Target, the 17 kDa salivary protein SP02 from Phlebotomus: MKQLPVILLASVFLIAKCRSEKPEYKCRRDFKTEDKNCFLSCTFKNCHFIDNKFRIERKNIENYKKFITDYKTLKPNVSEKDLEKHLLDCWDKFQKSPEASTRPEKCEKVNNFERCVIDKNIFDYPIYFNALKKINYITKV

Starting minibinder, 67 residues: MTKEEQKEFDKRFKKIVKAFKKISSKDMTPEEIEDELPWLFMFWWGPFLLGKKLTPEELVKEYRKLN

A model of the two together, with the target as the first chain:
Amino acid sequence: MKQLPVILLASVFLIAKCRSEKPEYKCRRDFKTEDKNCFLSCTFKNCHFIDNKFRIERKNIENYKKFITDYKTLKPNVSEKDLEKHLLDCWDKFQKSPEASTRPEKCEKVNNFERCVIDKNIFDYPIYFNALKKINYITKV
Amino acid sequence: MTKEEQKEFDKRFKKIVKAFKKISSKDMTPEEIEDELPWLFMFWWGPFLLGKKLTPEELVKEYRKLN
Repeated sequence: MKQLPVILLASVFLIAKCRSEKPEYKCRRDFKTEDKNCFLSCTFKNCHFIDNKFRIERKNIENYKKFITDYKTLKPNVSEKDLEKHLLDCWDKFQKSPEASTRPEKCEKVNNFERCVIDKNIFDYPIYFNALKKINYITKV
Repeated sequence: MTKEEQKEFDKRFKKIVKAFKKISSKDMTPEEIEDELPWLFMFWWGPFLLGKKLTPEELVKEYRKLN
């Protein structure tokens, strides 16, 4: 009998701790106090599609490609090879774009990267958007 | 984006938020509406939907279909 109350208390504590660390809550708080143009960067940092210094490295591209494929965001006739080529093209444009020194400029570079990716008609955009929203709900900070 | 483009972008988003609040006030609490604003902002970034040149009301209706 004593074990049942302890188990229940431990479960409640774990649930409360998980709620306080939800990554999308942090981004919503920052949306109210920061430039709304940086909300995408916050969500991309949570998903490891960019690093904490707003850089995109190969690991970040691999994480983003994995997200796109795992959540089945592509139109039916789009191959993974076509996706990879497109992601590398957008990544190259990101690397070649003017150096950003301020946070708003860094956020705008990330916005331009994502716009490049979704501007090609290879995605089912409603599926892509819902997948991005979903992964931010379940991704730990 | 240029400063002029950013100002026009911000003006358009204010109209989208106004339409979202008007349409959604019937079935969403103010807190629920506030929680959706960052995601609504990201939704209208989609070049497919922006390329269609939707009105604020039409864009909100498309967003509401996802929920």

The site is a helical surface where the target's F31, F39, L40, Y125 and F129 lie among basic residues, including R28, K36, R115 and K133. The binder meets it mainly with its second helix. None of these binders has been made or tested, so structures and binding effects alike are predictions.

P47M is predicted to be strongly favorable. The proline, in helix 2, only grazes the target's I118, whereas methionine packs against its Y125. The binder's W45 also gains the target's L40 and E114, and its L50 gains I118. A longer hydrophobic side chain and the removal of a helical proline could both help the helix settle. This mutant becomes the parent.

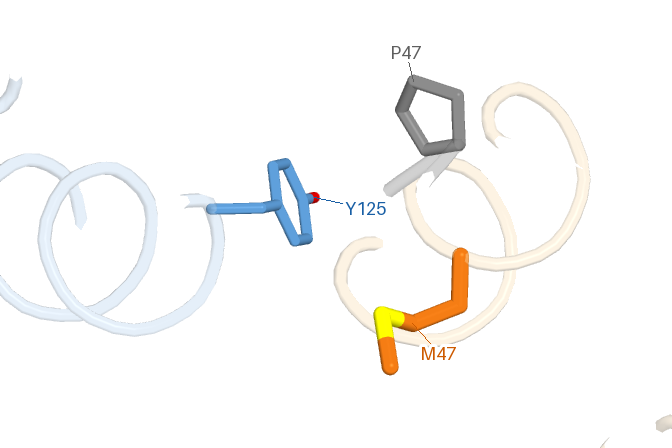
P47M beside the target's Y125, with the old binder laid onto the new pose; the old side chain is gray, the new one orange and the target's residues blue. In every panel, a dashed line is a polar contact in that particular model; the text goes by what most predictions agree on, which may be fewer bonds.

Here N67H sharply lowers predicted binding. The C-terminal asparagine brushes the target's N130, and histidine instead hydrogen-bonds to its K133. The contacts that the binder's W45 and L50 have just gained disappear, so one peripheral bond seems poor compensation for a looser helix 2. The parent stays.

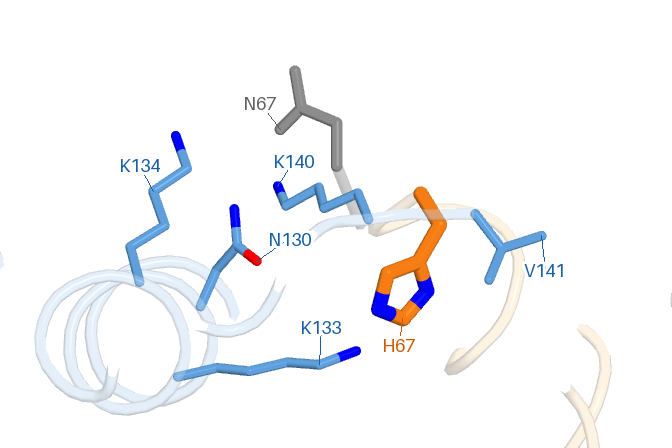
N67H with the target's N130, K133 and K134.

L37F is likely a major setback. In helix 2, phenylalanine turns a glancing contact with the target's F31 into real packing, and the binder's F13 joins in. However, the binder's L50 loses the target's I118 and its L66 loses F129. The extra bulk may tip the binder toward one side of the site, and we keep leucine.

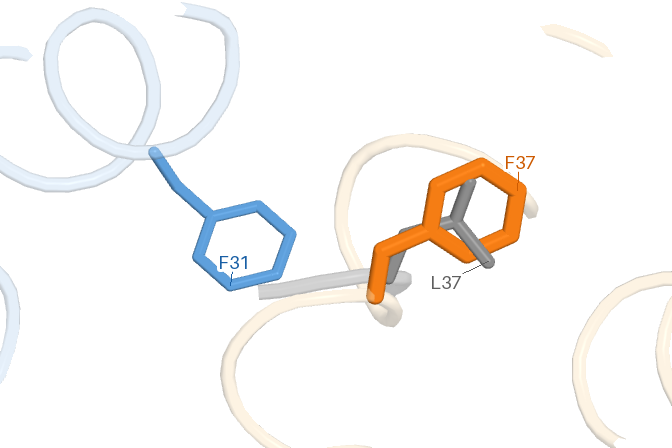
L37F beside the target's F31.

E32Q comes out unfavorable in the prediction and is dropped. Neither side chain at this helix 2 position touches the target steadily. The binder's W45 loses the target's L40 and E114, but the contacts do not explain why. Removing a negative charge near a basic surface might contribute.

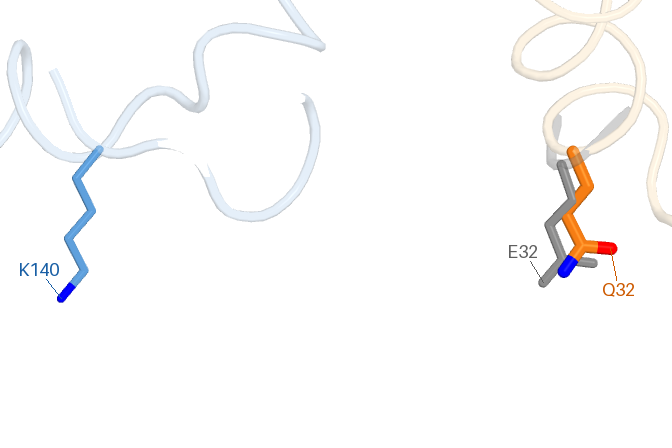
E32Q with the target's K140.

Here L66W cuts predicted binding substantially. Leucine, in the C-terminal tail, packs on the target's P126, F129 and N130. Tryptophan keeps P126 and a backbone hydrogen bond links it to N130, but it trades F129 for Y125. The binder's F43 and M47 both lose that tyrosine, suggesting that the indole displaces them. Despite new contacts from helix 1, the mutant is set aside.

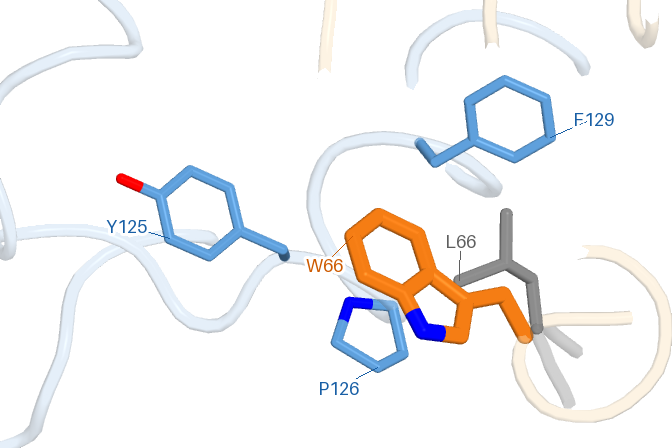
L66W with the target's Y125, P126 and F129, the old binder laid onto the new pose.

L66M is likely a setback too, though a smaller one. Methionine holds the target's P126 and F129 but releases N130, and new polar contacts elsewhere do not make up the difference. Compact, branched leucine appears to fit better than either replacement, and it stays.

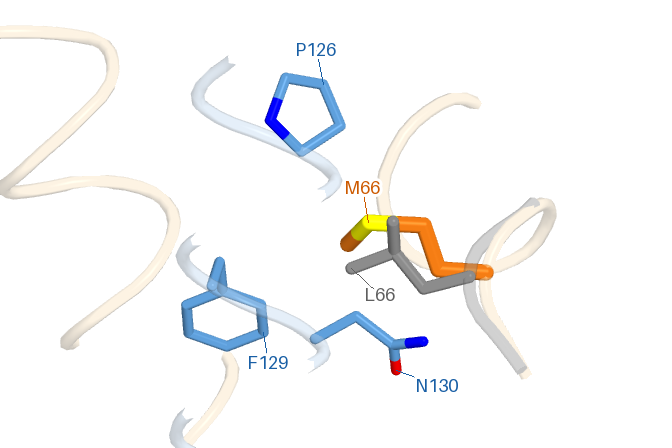
L66M with the target's P126, F129 and N130.

E32Y with L50F is predicted to be highly unfavorable. The binder's E32 has no steady partner, while its L50, also in helix 2, packs on the target's I118, N121 and Y125. The mutant has no reliable placement on the target, so we can neither read new contacts nor assign blame. Both mutations are dropped.

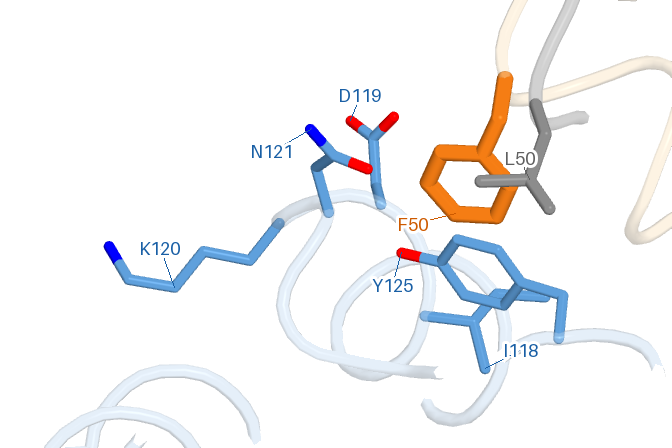
L50F with the target's I118, N121 and Y125.

Here M28D with W39D greatly weakens predicted binding. The binder's M28 is a loop residue without lasting target contacts, but its W39, in helix 2, lies against the target's F39, T43, F129, L132, K133 and N136. The binding mode becomes uncertain. A small charged group replacing that broad ring is the natural suspect, although it is not tested alone. The parent is unchanged.

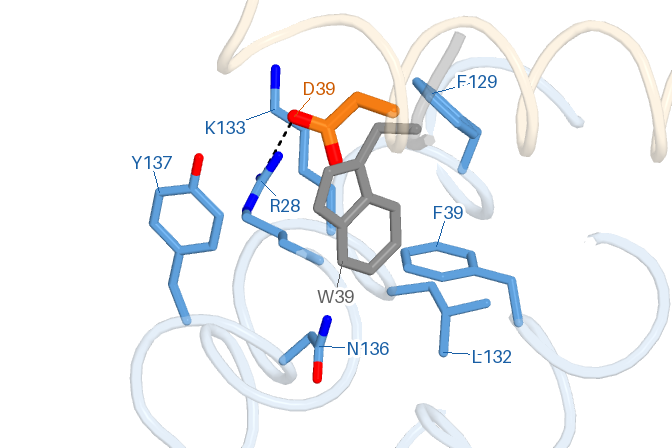
W39D among the target's F39, F129, L132, K133 and N136.

F43S is likely a large step back. This helix 2 phenylalanine packs on the target's Y125 and F129, and serine scarcely reaches F129. The binder's W39 also loses F129 and its M47 loses Y125, so the ring probably supports a whole hydrophobic cluster. We retain it.

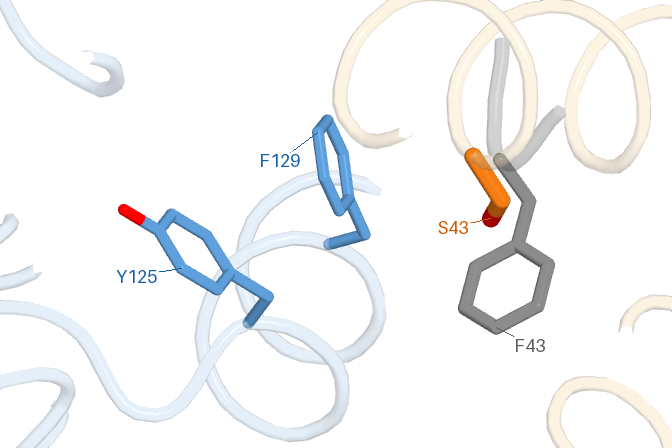
F43S with the target's Y125 and F129.

P38Y is strongly unfavorable by prediction. The proline, in helix 2, nestles against the target's R28, F31 and F39. Tyrosine gives up the first two, packs on C27 and F39, and hydrogen-bonds to T43 and the F39 backbone. It seems to intrude on the binder's W39, which loses the target's F39 and T43. This proline is kept.

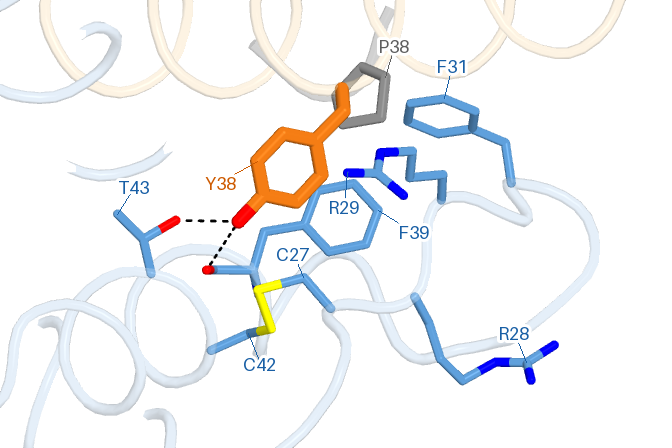
P38Y with the target's C27, R28, F31, F39 and T43.

Here W39Q with Y63W brings a steep fall in predicted binding. Besides removing the tryptophan, it replaces a helix 3 tyrosine that packs on the target's F129 and hydrogen-bonds to K133. No dependable pose emerges, and the pair is discarded. Both polar replacements of the binder's W39 fare badly, but each has a companion mutation that could share the blame.

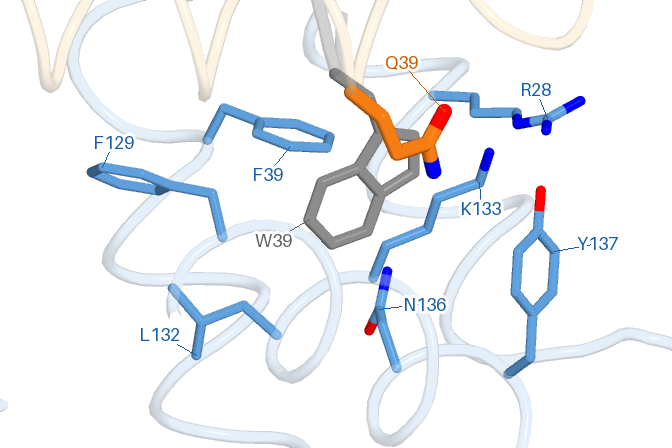
W39Q among the target's F39, F129, L132, K133 and N136.

M28A with L50N is likely a setback. Binder position 28 still makes no steady contact, while asparagine only skims the target's I118, N121 and Y125, where leucine packs. The binder's F41 also loses the target's K36, and its W45 loses E114. Lost hydrophobic packing is a plausible cause, though not an isolated one. Neither mutation is kept.

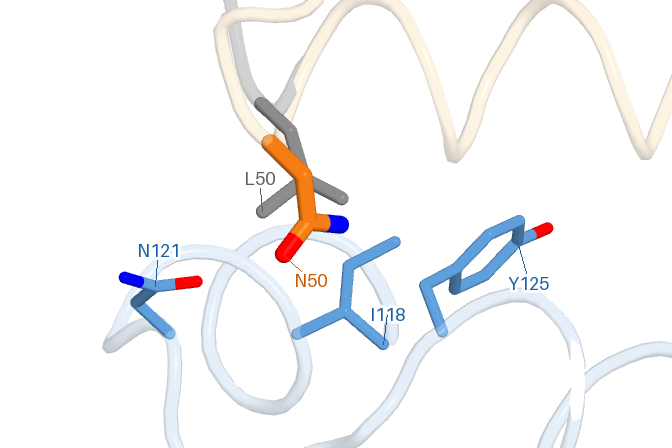
L50N with the target's I118, N121 and Y125.

D35E with L50M is predicted to be unfavorable. In helix 2, glutamate still packs on the target's R28 but lacks aspartate's salt bridge, and methionine keeps only Y125 of leucine's partners. The binder's W45 loses much of its packing too. Both changes preserve chemical character, so geometry may be the issue at either position. The parent stands.

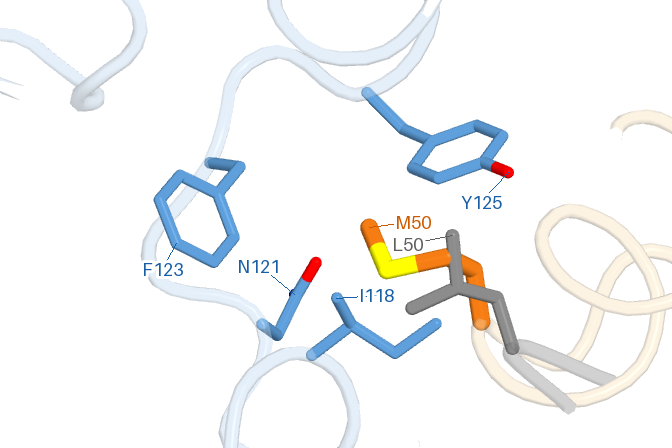
L50M with the target's I118, N121 and Y125.

Here F41M raises predicted binding. Methionine packs on the same target residues as this helix 2 phenylalanine, F31 and K36, and the binder's M1 gains a backbone hydrogen bond with the target's E108. A flexible chain may fit more comfortably, but the local contacts do not account for the gain. This is the new parent.

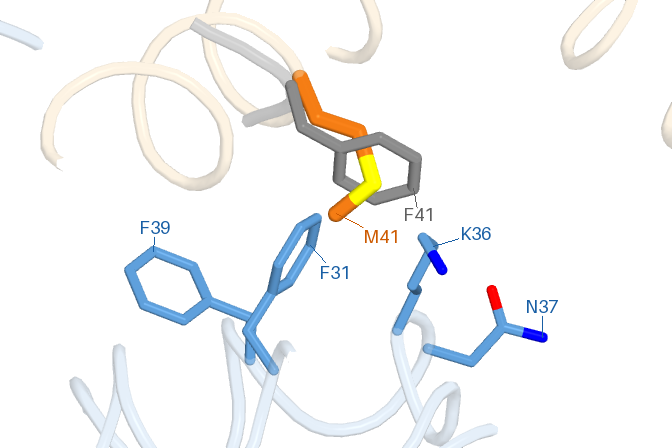
F41M with the target's F31 and K36.

M41V with F43A is likely a serious setback. Valine keeps the target's F31 but loses K36, and alanine keeps F129 but loses Y125. The bond from the binder's M1 goes, as does some of its W45 packing. Both side chains are probably too short, and the result agrees with F43S without separating the two mutations. We keep neither.

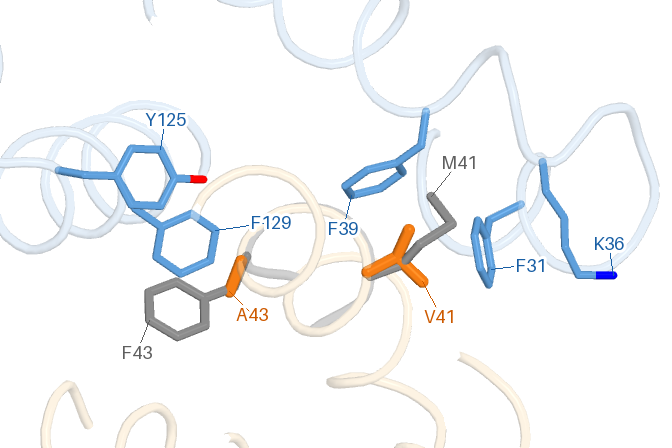
M41V and F43A with the target's F31, K36, Y125 and F129.

M42L with W45R, both in helix 2, is predicted to be favorable. Leucine preserves methionine's packing on the target's F39 and L40 and the backbone hydrogen bond to Y125, and adds F129. Tryptophan packs on the target's L40, N111, E114 and R115. Arginine keeps N111, hydrogen-bonds to its backbone and forms a salt bridge with E114, a sensible match for that polar edge. The binder's F43 gains the target's P126, although its L49 and L50 let go of I118. Either mutation could be responsible, and both enter the parent.

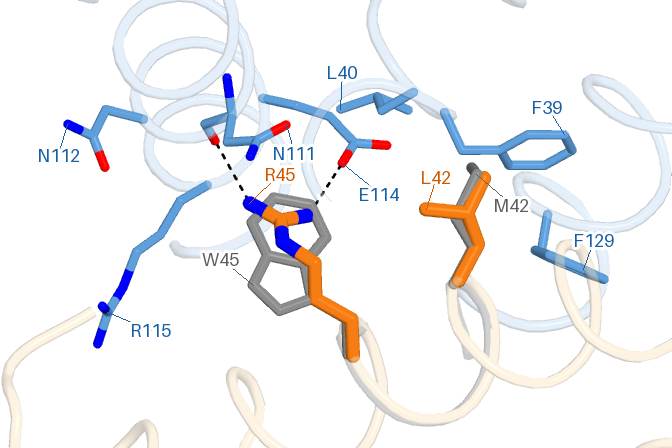
M42L and W45R with the target's F39, L40, N111, E114 and F129.

Here F43V lowers predicted binding markedly and is rejected. Valine retains the target's F129 but not Y125 or P126, and the binder's L42 loses its backbone bond to Y125. As with serine, the binder's W39 comes away from F129. Hydrophobicity alone seems insufficient, since all three smaller residues fail to reach the tyrosine.

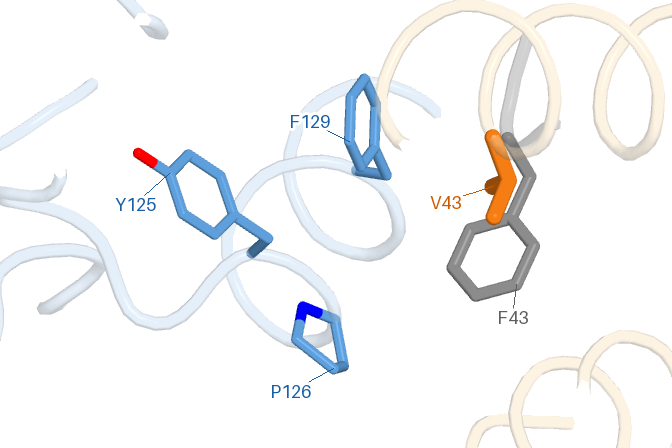
F43V with the target's Y125, P126 and F129.

E36D is likely a wash. Either acid at this helix 2 position forms a salt bridge with the target's K133. The binder's neighboring D35 loses hold of the target's R28 without an evident cost, so that pairing may be dispensable. The parent keeps glutamate.

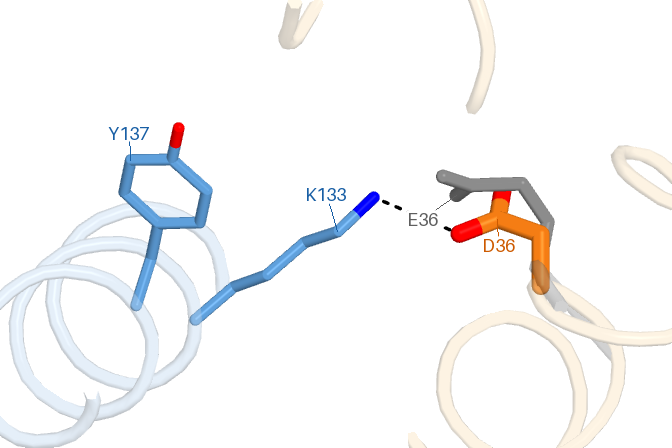
E36D with the target's K133 and Y137.

N67Y has essentially no predicted effect and is not adopted. Asparagine lightly touches the target's N130 and K133, and tyrosine makes no lasting contact. The terminus can apparently carry a ring, so size alone is unlikely to explain the histidine result.

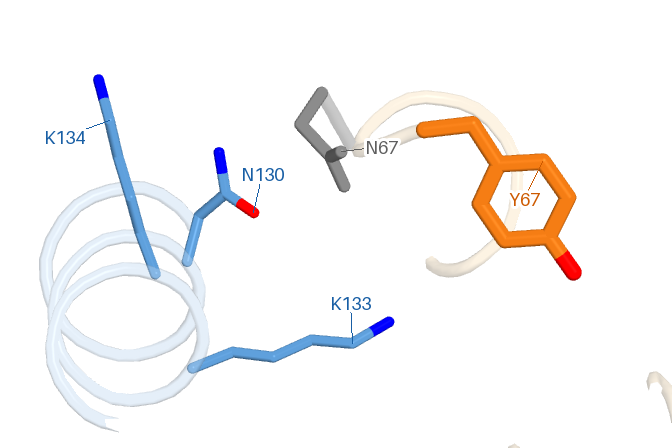
N67Y with the target's N130, K133 and K134.

The best design carries F41M, M42L, W45R and P47M. It has a confidently modelled interface and is predicted to bind far better than the start.

Its sequence: MTKEEQKEFDKRFKKIVKAFKKISSKDMTPEEIEDELPWLMLFWRGMFLLGKKLTPEELVKEYRKLN

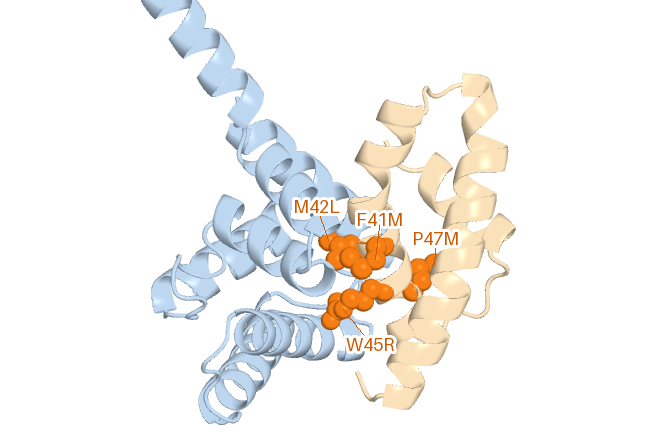
The final complex, with the target pale blue, the binder pale orange and the side chains that differ from the start as orange spheres.

For this target, the predictions favor a hydrophobic face on helix 2, fitted closely to the exposed aromatics. The binder's W39 spreads between the target's F39 and F129, its F43 spans Y125, P126 and F129, and its small P38 sits against R28, F31 and F39. Around these, they favor aliphatic side chains: methionine at binder positions 41 and 47, facing the target's F31 and Y125 respectively, and leucine at 42, 50 and 66. The binder's Y63 adds packing on the target's F129.

At the rim, the best model pairs the binder's R45 with the target's E114, and an acid at binder position 36, of either length, with the target's K133. The predictions argue against shrinking binder position 43, adding large rings at 37, 38 or 66, neutralizing E32, putting histidine at 67 and, less certainly, making 39 polar. New hydrogen bonds at the periphery are not expected to compensate for disturbed packing along helix 2.